Researcher: The target is a DUF4258 domain-containing protein from Micromonosporaceae: MPELWPEGTEWDDGNFGHATAHGISADEIDQVIANGPVYRRNKRGRSADYLALGTTDGGRRVVVAVEWRPATRRVRPITAWEEGQ

The starting antibody Fv, numbered sequentially along each chain, is: VH: DVQLQESGPSLVKPSQTLSLTCSVTGDSITSDFWSWIRKFPGNRLEYMGYVSYKGGTLYNPSLKSRISITRDTSKNQYYLDLNSVTTEDTATYYCANIGKGYWGQGTLVTVSA VL: DIVLTQSPATLSVTPGNSVSLSCRASQSVDDFLHWYQQKSHESPRLLIKYATQSMSGIPSRFSGSGSGTDFTLSINSVETEDFGMYFCQQDKNPPYTFGGGTKLEIK

A model of the two together, with the target as the first chain:
Amino acid sequence: MPELWPEGTEWDDGNFGHATAHGISADEIDQVIANGPVYRRNKRGRSADYLALGTTDGGRRVVVAVEWRPATRRVRPITAWEEGQ
Amino acid sequence: DVQLQESGPSLVKPSQTLSLTCSVTGDSITSDFWSWIRKFPGNRLEYMGYVSYKGGTLYNPSLKSRISITRDTSKNQYYLDLNSVTTEDTATYYCANIGKGYWGQGTLVTVSA
Amino acid sequence: DIVLTQSPATLSVTPGNSVSLSCRASQSVDDFLHWYQQKSHESPRLLIKYATQSMSGIPSRFSGSGSGTDFTLSINSVETEDFGMYFCQQDKNPPYTFGGGTKLEIK
């Protein structure tokens, strides 16, 4: 499995609303990425390259679909949901 | 409901700074991204830039040396300053939350000697 | 910057007929392509988000399709209130860009 070592998240006007639409805040998504999640490849043909599976600081188990941004070494969150949803 | 309202002068002389205010109600400007867009005569739309929920900015490179977007979180307002305007900056200016599709009514700014 | 090219520039249609408006991106924007309507003296109105998702309150005669670089807005049985400008807009990568627009006018 490829390991990602992102330097953080990348937020812009295009992904902020889409990624936070399912009750996981941008700060919670940042926490998941910072807390060393497990990365798995997403299905081919999807805009998000990877799924990041991890936890928030408050213990919520969250999956974040992310686009890898090699030029900045950041992940761009596309959508997120609590595990089991 | 989220509402955005532009305010500022409708006439600006060339070489001056165009300054506009967007007043936001129904949401906090610290919770989202807030943008300025302009529409030229002839219906061409141009994305000018945003201020992020954390106060960072991104500007269209075509405007980078002339544009500044700032905010005042205590007033729940954000601002556009466009320096050294010419008649080519005559346009209708909109503030917007483009991700959610909320737009102000727009304000026409004419740059004329 | 990602260039969005809309065609045709002007589309003349008799009310009751159906039309399709094209938007092509210079590189893939995935499904981060949105459609706006703007009538004279009004703010842009978001019709379709993420290529295919109609906004609440938008008449069912409006639909969006496509992904990647080729996108279409379809209006089934155009009504007189539909005349105006239509823009596509991408928010895959900043700075965001708009297409040049299609003017829908009465034939």

Modeller: All structures and binding outcomes here are computed predictions, not measurements.

Researcher: What does light-chain D91R, in CDR-L3, do?

Modeller: It is predicted to bind worse, so the parent sequence stays. Light-chain Asp91 rests against target Gly14 and makes a backbone hydrogen bond to target Arg76. Arginine may be too long or be repelled by Arg76, but this candidate has no reliable pose to show it.

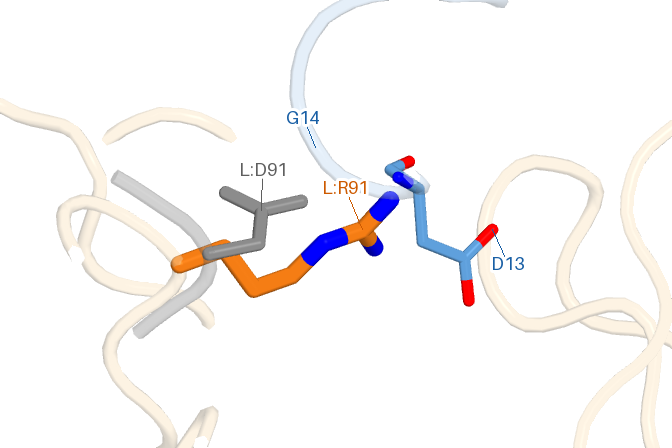
Light-chain D91R overlaid on the parent pose near target Asp13 and Gly14, with the old side chain gray, the new one orange and target residues blue. Only one of the repeated predictions is pictured each time, with dashes for its possible hydrogen bonds; the description keeps to bonds found in a majority of the models.

Researcher: And heavy-chain Y50F, in CDR-H2?

Modeller: The prediction is essentially unchanged, and tyrosine stays. Both rings lie against target Asp12 and Asp13, so the hydroxyl appears dispensable.

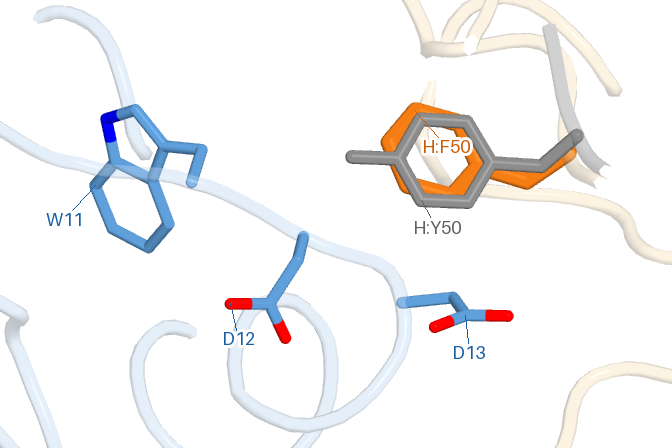
Heavy-chain Y50F beside target Trp11, Asp12 and Asp13.

Researcher: What about heavy-chain F33Y + light-chain Y50W?

Modeller: The pair comes out ahead in the prediction and becomes the parent sequence. In CDR-L2, the larger tryptophan keeps contact with target His18 and also reaches Gly17. In CDR-H1, tyrosine still covers target Asp12, Asp13 and Phe16 but leaves Trp11, while heavy-chain Tyr47 loses its hydrogen bond to Asp13. This candidate alone cannot say which mutation helps.

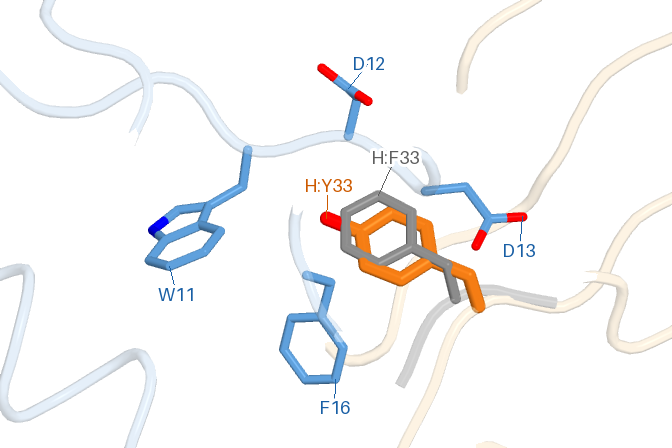
Heavy-chain F33Y with target Trp11, Asp12, Asp13 and Phe16.

Researcher: How does heavy-chain G99N + light-chain K92R fare?

Modeller: It is a predicted gain, and both mutations carry forward. In CDR-H3, glycine only grazes target Asp13, whereas asparagine's amide hydrogen-bonds to it. Light-chain Arg92 keeps lysine's salt bridge to target Glu67 and backbone hydrogen bond to Arg76. Like-charge approaches to target Arg69 and Glu67 disappear, though so do hydrogen bonds from light-chain Asp91 and Asn93. Either mutation could be responsible.

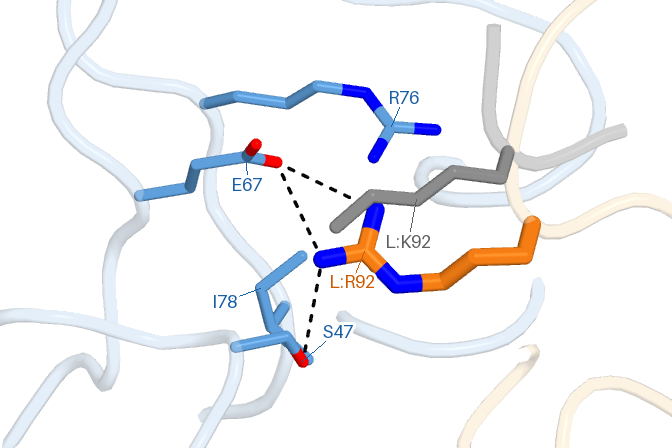
Light-chain K92R among target Ser47, Glu67, Arg76 and Ile78.

Researcher: What happens with heavy-chain Y33K?

Modeller: The modelled interaction gets much weaker, and the mutation is dropped. Heavy-chain Tyr33 spreads across target Asp12, Asp13 and Phe16, while the lysine candidate cannot be placed with confidence. A positive charge near those aspartates seems a poor substitute for a ring.

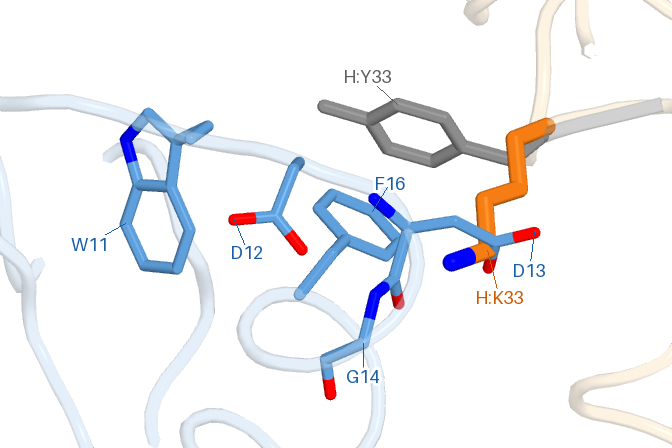
Heavy-chain Y33K overlaid on the parent pose near target Asp12, Asp13 and Phe16.

Researcher: And heavy-chain S31D + light-chain Y96I?

Modeller: That is computed to be unfavorable, so neither is kept. Light-chain Tyr96, in CDR-L3, hydrogen-bonds to target Asp12 and the backbone of Asp13 and Gly14; isoleucine merely touches Asp13. Heavy-chain Asn99 also loses its bond to Asp13. In CDR-H1, serine skims target Phe16 and aspartate finds no stable partner. The lost hydrogen bonds are a plausible cause, though the mutations are not separated.

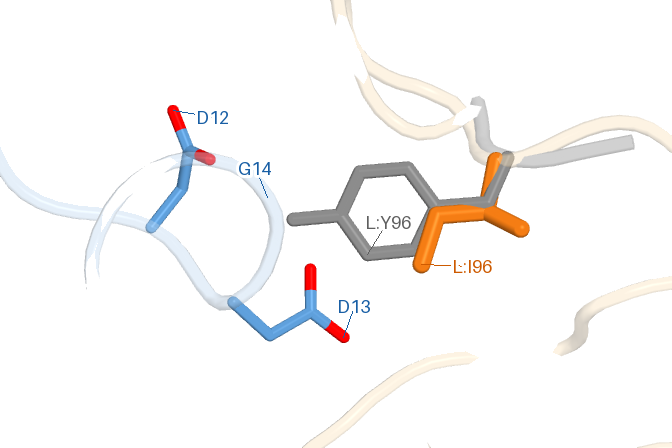
Light-chain Y96I beside target Asp12, Asp13 and Gly14.

Researcher: What does reverting with heavy-chain Y33F give?

Modeller: A predicted loss, so tyrosine remains. Phenylalanine keeps the same partners and regains target Trp11, and other contacts return, including the salt bridge from heavy-chain Lys54 to target Asp30. The contacts do not explain this result.

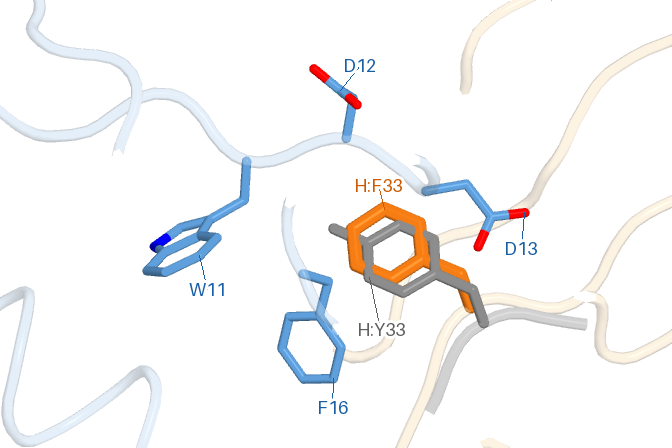
Heavy-chain Y33F with target Trp11, Asp12, Asp13 and Phe16.

Researcher: How about heavy-chain Y50H?

Modeller: It comes out behind in the prediction and is set aside. Histidine meets target Asp12 and Asp13 just as tyrosine does. Since phenylalanine is tolerated, this position may prefer a larger, less polar ring than histidine offers.

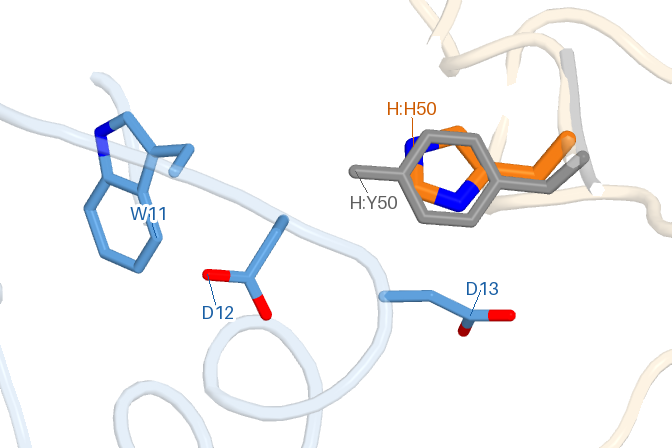
Heavy-chain Y50H near target Trp11, Asp12 and Asp13.

Researcher: What about light-chain D91H?

Modeller: This candidate is predicted to bind better and becomes the parent sequence. Histidine keeps the contact with target Gly14 and adds packing and a hydrogen bond to Asp13, although heavy-chain Ile98 loses touch with that residue. It probably helps to replace a negative charge near Asp13 with a hydrogen-bond donor more compact than arginine.

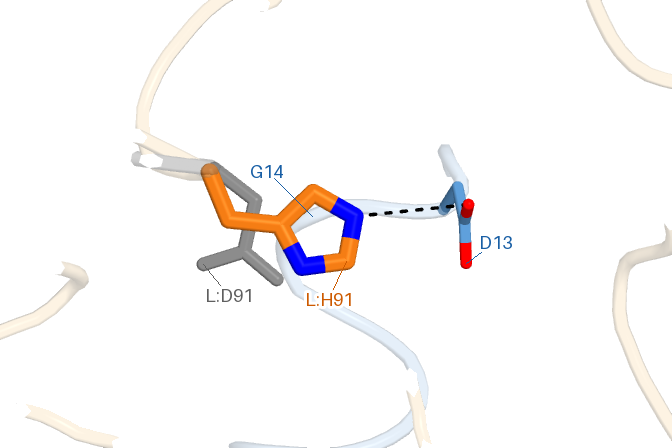
Light-chain D91H beside target Asp13 and Gly14.

Researcher: And heavy-chain Y33L?

Modeller: It brings a large predicted loss and is discarded. Leucine still touches target Asp12, Asp13 and Phe16, while the hydrogen bond from light-chain His91 shifts from the side chain of Asp13 to its backbone. A branched side chain presumably fits this surface less well than a flat ring.

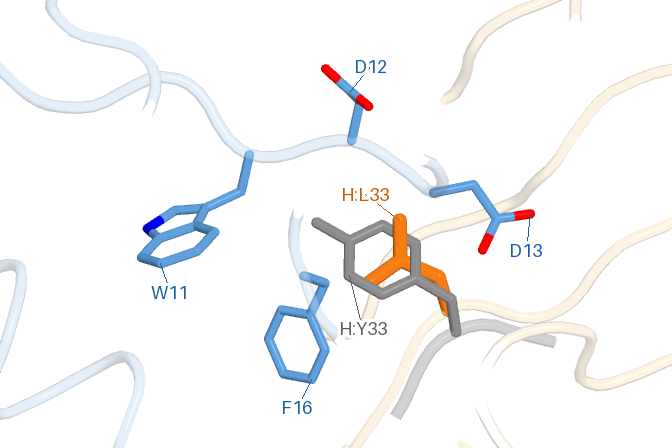
Heavy-chain Y33L with target Trp11, Asp12, Asp13 and Phe16.

Researcher: What does light-chain D31E do in CDR-L1?

Modeller: The modelled interaction gets stronger, and glutamate joins the parent sequence. Both acids hydrogen-bond to target His18. Elsewhere, light-chain His91 gains a bond to the backbone of target Asp13, while light-chain Phe32 and Pro94 lose some packing. The longer side chain may let the loops settle differently, but the contacts give no clear cause.

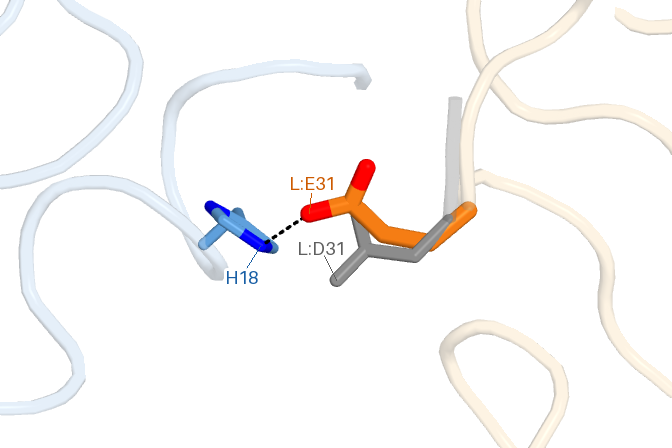
Light-chain D31E beside target His18.

Researcher: How does heavy-chain Y33F fare in this parent sequence?

Modeller: It comes out about level in the prediction, and tyrosine stays. Phenylalanine again adds target Trp11 to Asp12, Asp13 and Phe16. Any advantage from the hydroxyl seems to depend on the surrounding sequence.

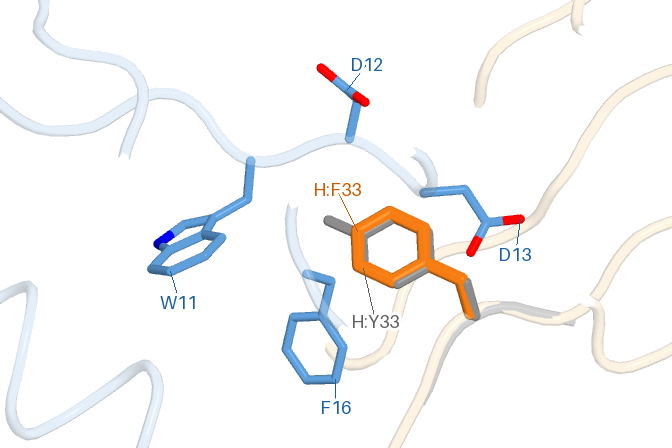
Heavy-chain Y33F near target Trp11, Asp12, Asp13 and Phe16.

Researcher: And heavy-chain Y33F + light-chain Y96S?

Modeller: The pair is computed to be strongly unfavorable and is not kept. Serine holds none of tyrosine's contacts with target Asp12, Asp13 and Gly14, and heavy-chain Asn99 loses its bond to Asp13. Heavy-chain Phe33 makes the same contacts as when introduced alone, where it is neutral, which points to the loss of light-chain Tyr96.

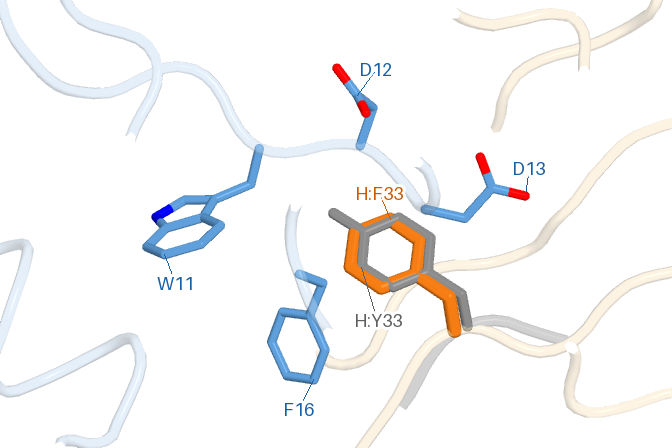
Heavy-chain Y33F among target Trp11, Asp12, Asp13 and Phe16.

Researcher: What about heavy-chain Y50M + light-chain R92M?

Modeller: It is predicted to bind far worse, so the parent sequence stands. Heavy-chain Met50 still meets target Asp12 and Asp13, but without a ring. Light-chain Met92 keeps the backbone bond to target Arg76 and touches Ser47 and Ile78, but gives up the Glu67 salt bridge. Light-chain Glu31 also leaves target His18, and new salt bridges elsewhere apparently fail to compensate. Either mutation, or both, could account for this.

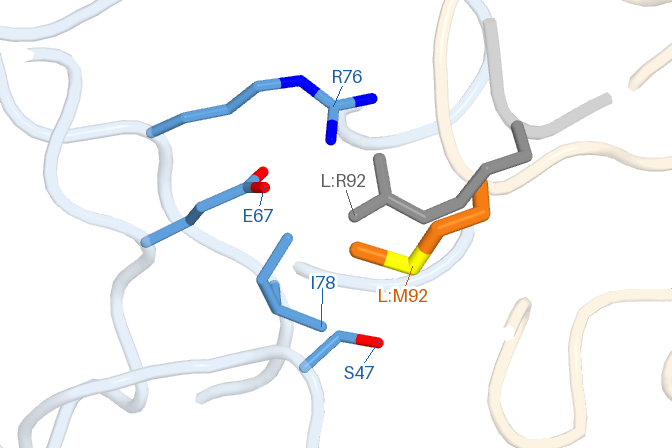
Light-chain R92M among target Ser47, Glu67, Arg76 and Ile78.

Researcher: What happens with heavy-chain Y53K + heavy-chain N99G?

Modeller: It falls far behind in the prediction and is dropped. In the parent sequence, heavy-chain Tyr53 in CDR-H2 leans on target Phe16, and heavy-chain Asn99 bonds to target Asp13 and touches Gly17. Removing either could matter, but the candidate has no dependable pose to inspect.

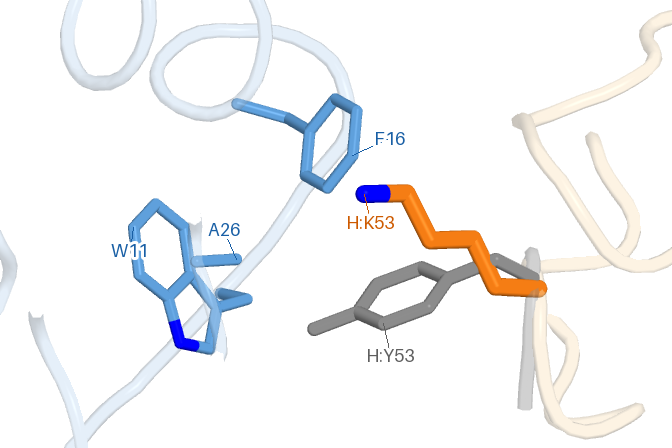
Heavy-chain Y53K overlaid on the parent pose near target Trp11, Phe16 and Ala26.

Researcher: Which design is best overall?

Modeller: The one with heavy-chain F33Y + G99N and light-chain D31E + Y50W + D91H + K92R. It is predicted to bind far better than the start, with a confidently modelled interface: VH: DVQLQESGPSLVKPSQTLSLTCSVTGDSITSDYWSWIRKFPGNRLEYMGYVSYKGGTLYNPSLKSRISITRDTSKNQYYLDLNSVTTEDTATYYCANINKGYWGQGTLVTVSA VL: DIVLTQSPATLSVTPGNSVSLSCRASQSVDEFLHWYQQKSHESPRLLIKWATQSMSGIPSRFSGSGSGTDFTLSINSVETEDFGMYFCQQHRNPPYTFGGGTKLEIK

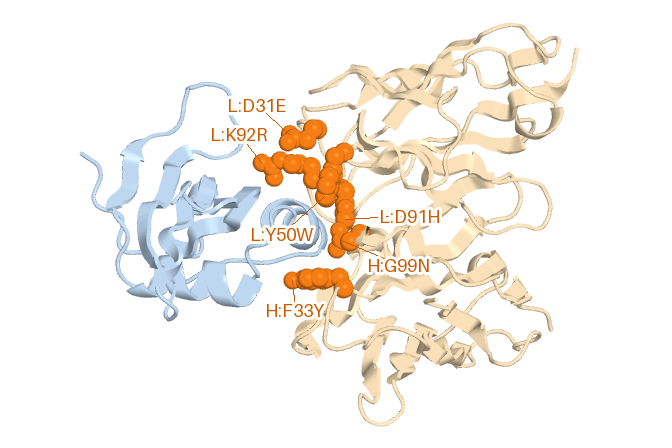
The whole final complex, with the target pale blue, the binder pale orange and side chains that differ from the start as orange spheres.

Researcher: What does this target want from a binder?

Modeller: The predictions favor hydrogen-bond donors and aromatic rings around target Asp12, Asp13, Gly14 and Phe16. Light-chain His91 and Tyr96 and heavy-chain Asn99 supply the hydrogen bonds. Heavy-chain positions 33 and 50 favor six-membered rings, with tyrosine the safer choice at 33, and heavy-chain Tyr53 also covers Phe16.

At target His18, the favored design places light-chain Glu31 and Trp50, and at target Glu67 it places the positive light-chain Arg92. Support for light-chain Trp50 and Arg92 and heavy-chain Tyr53 and Asn99 comes only from paired mutations.

The predictions disfavor lysine or leucine at heavy-chain 33, histidine at heavy-chain 50, arginine at light-chain 91, and side chains at light-chain 96 that cannot reproduce tyrosine's reach and hydrogen bonds.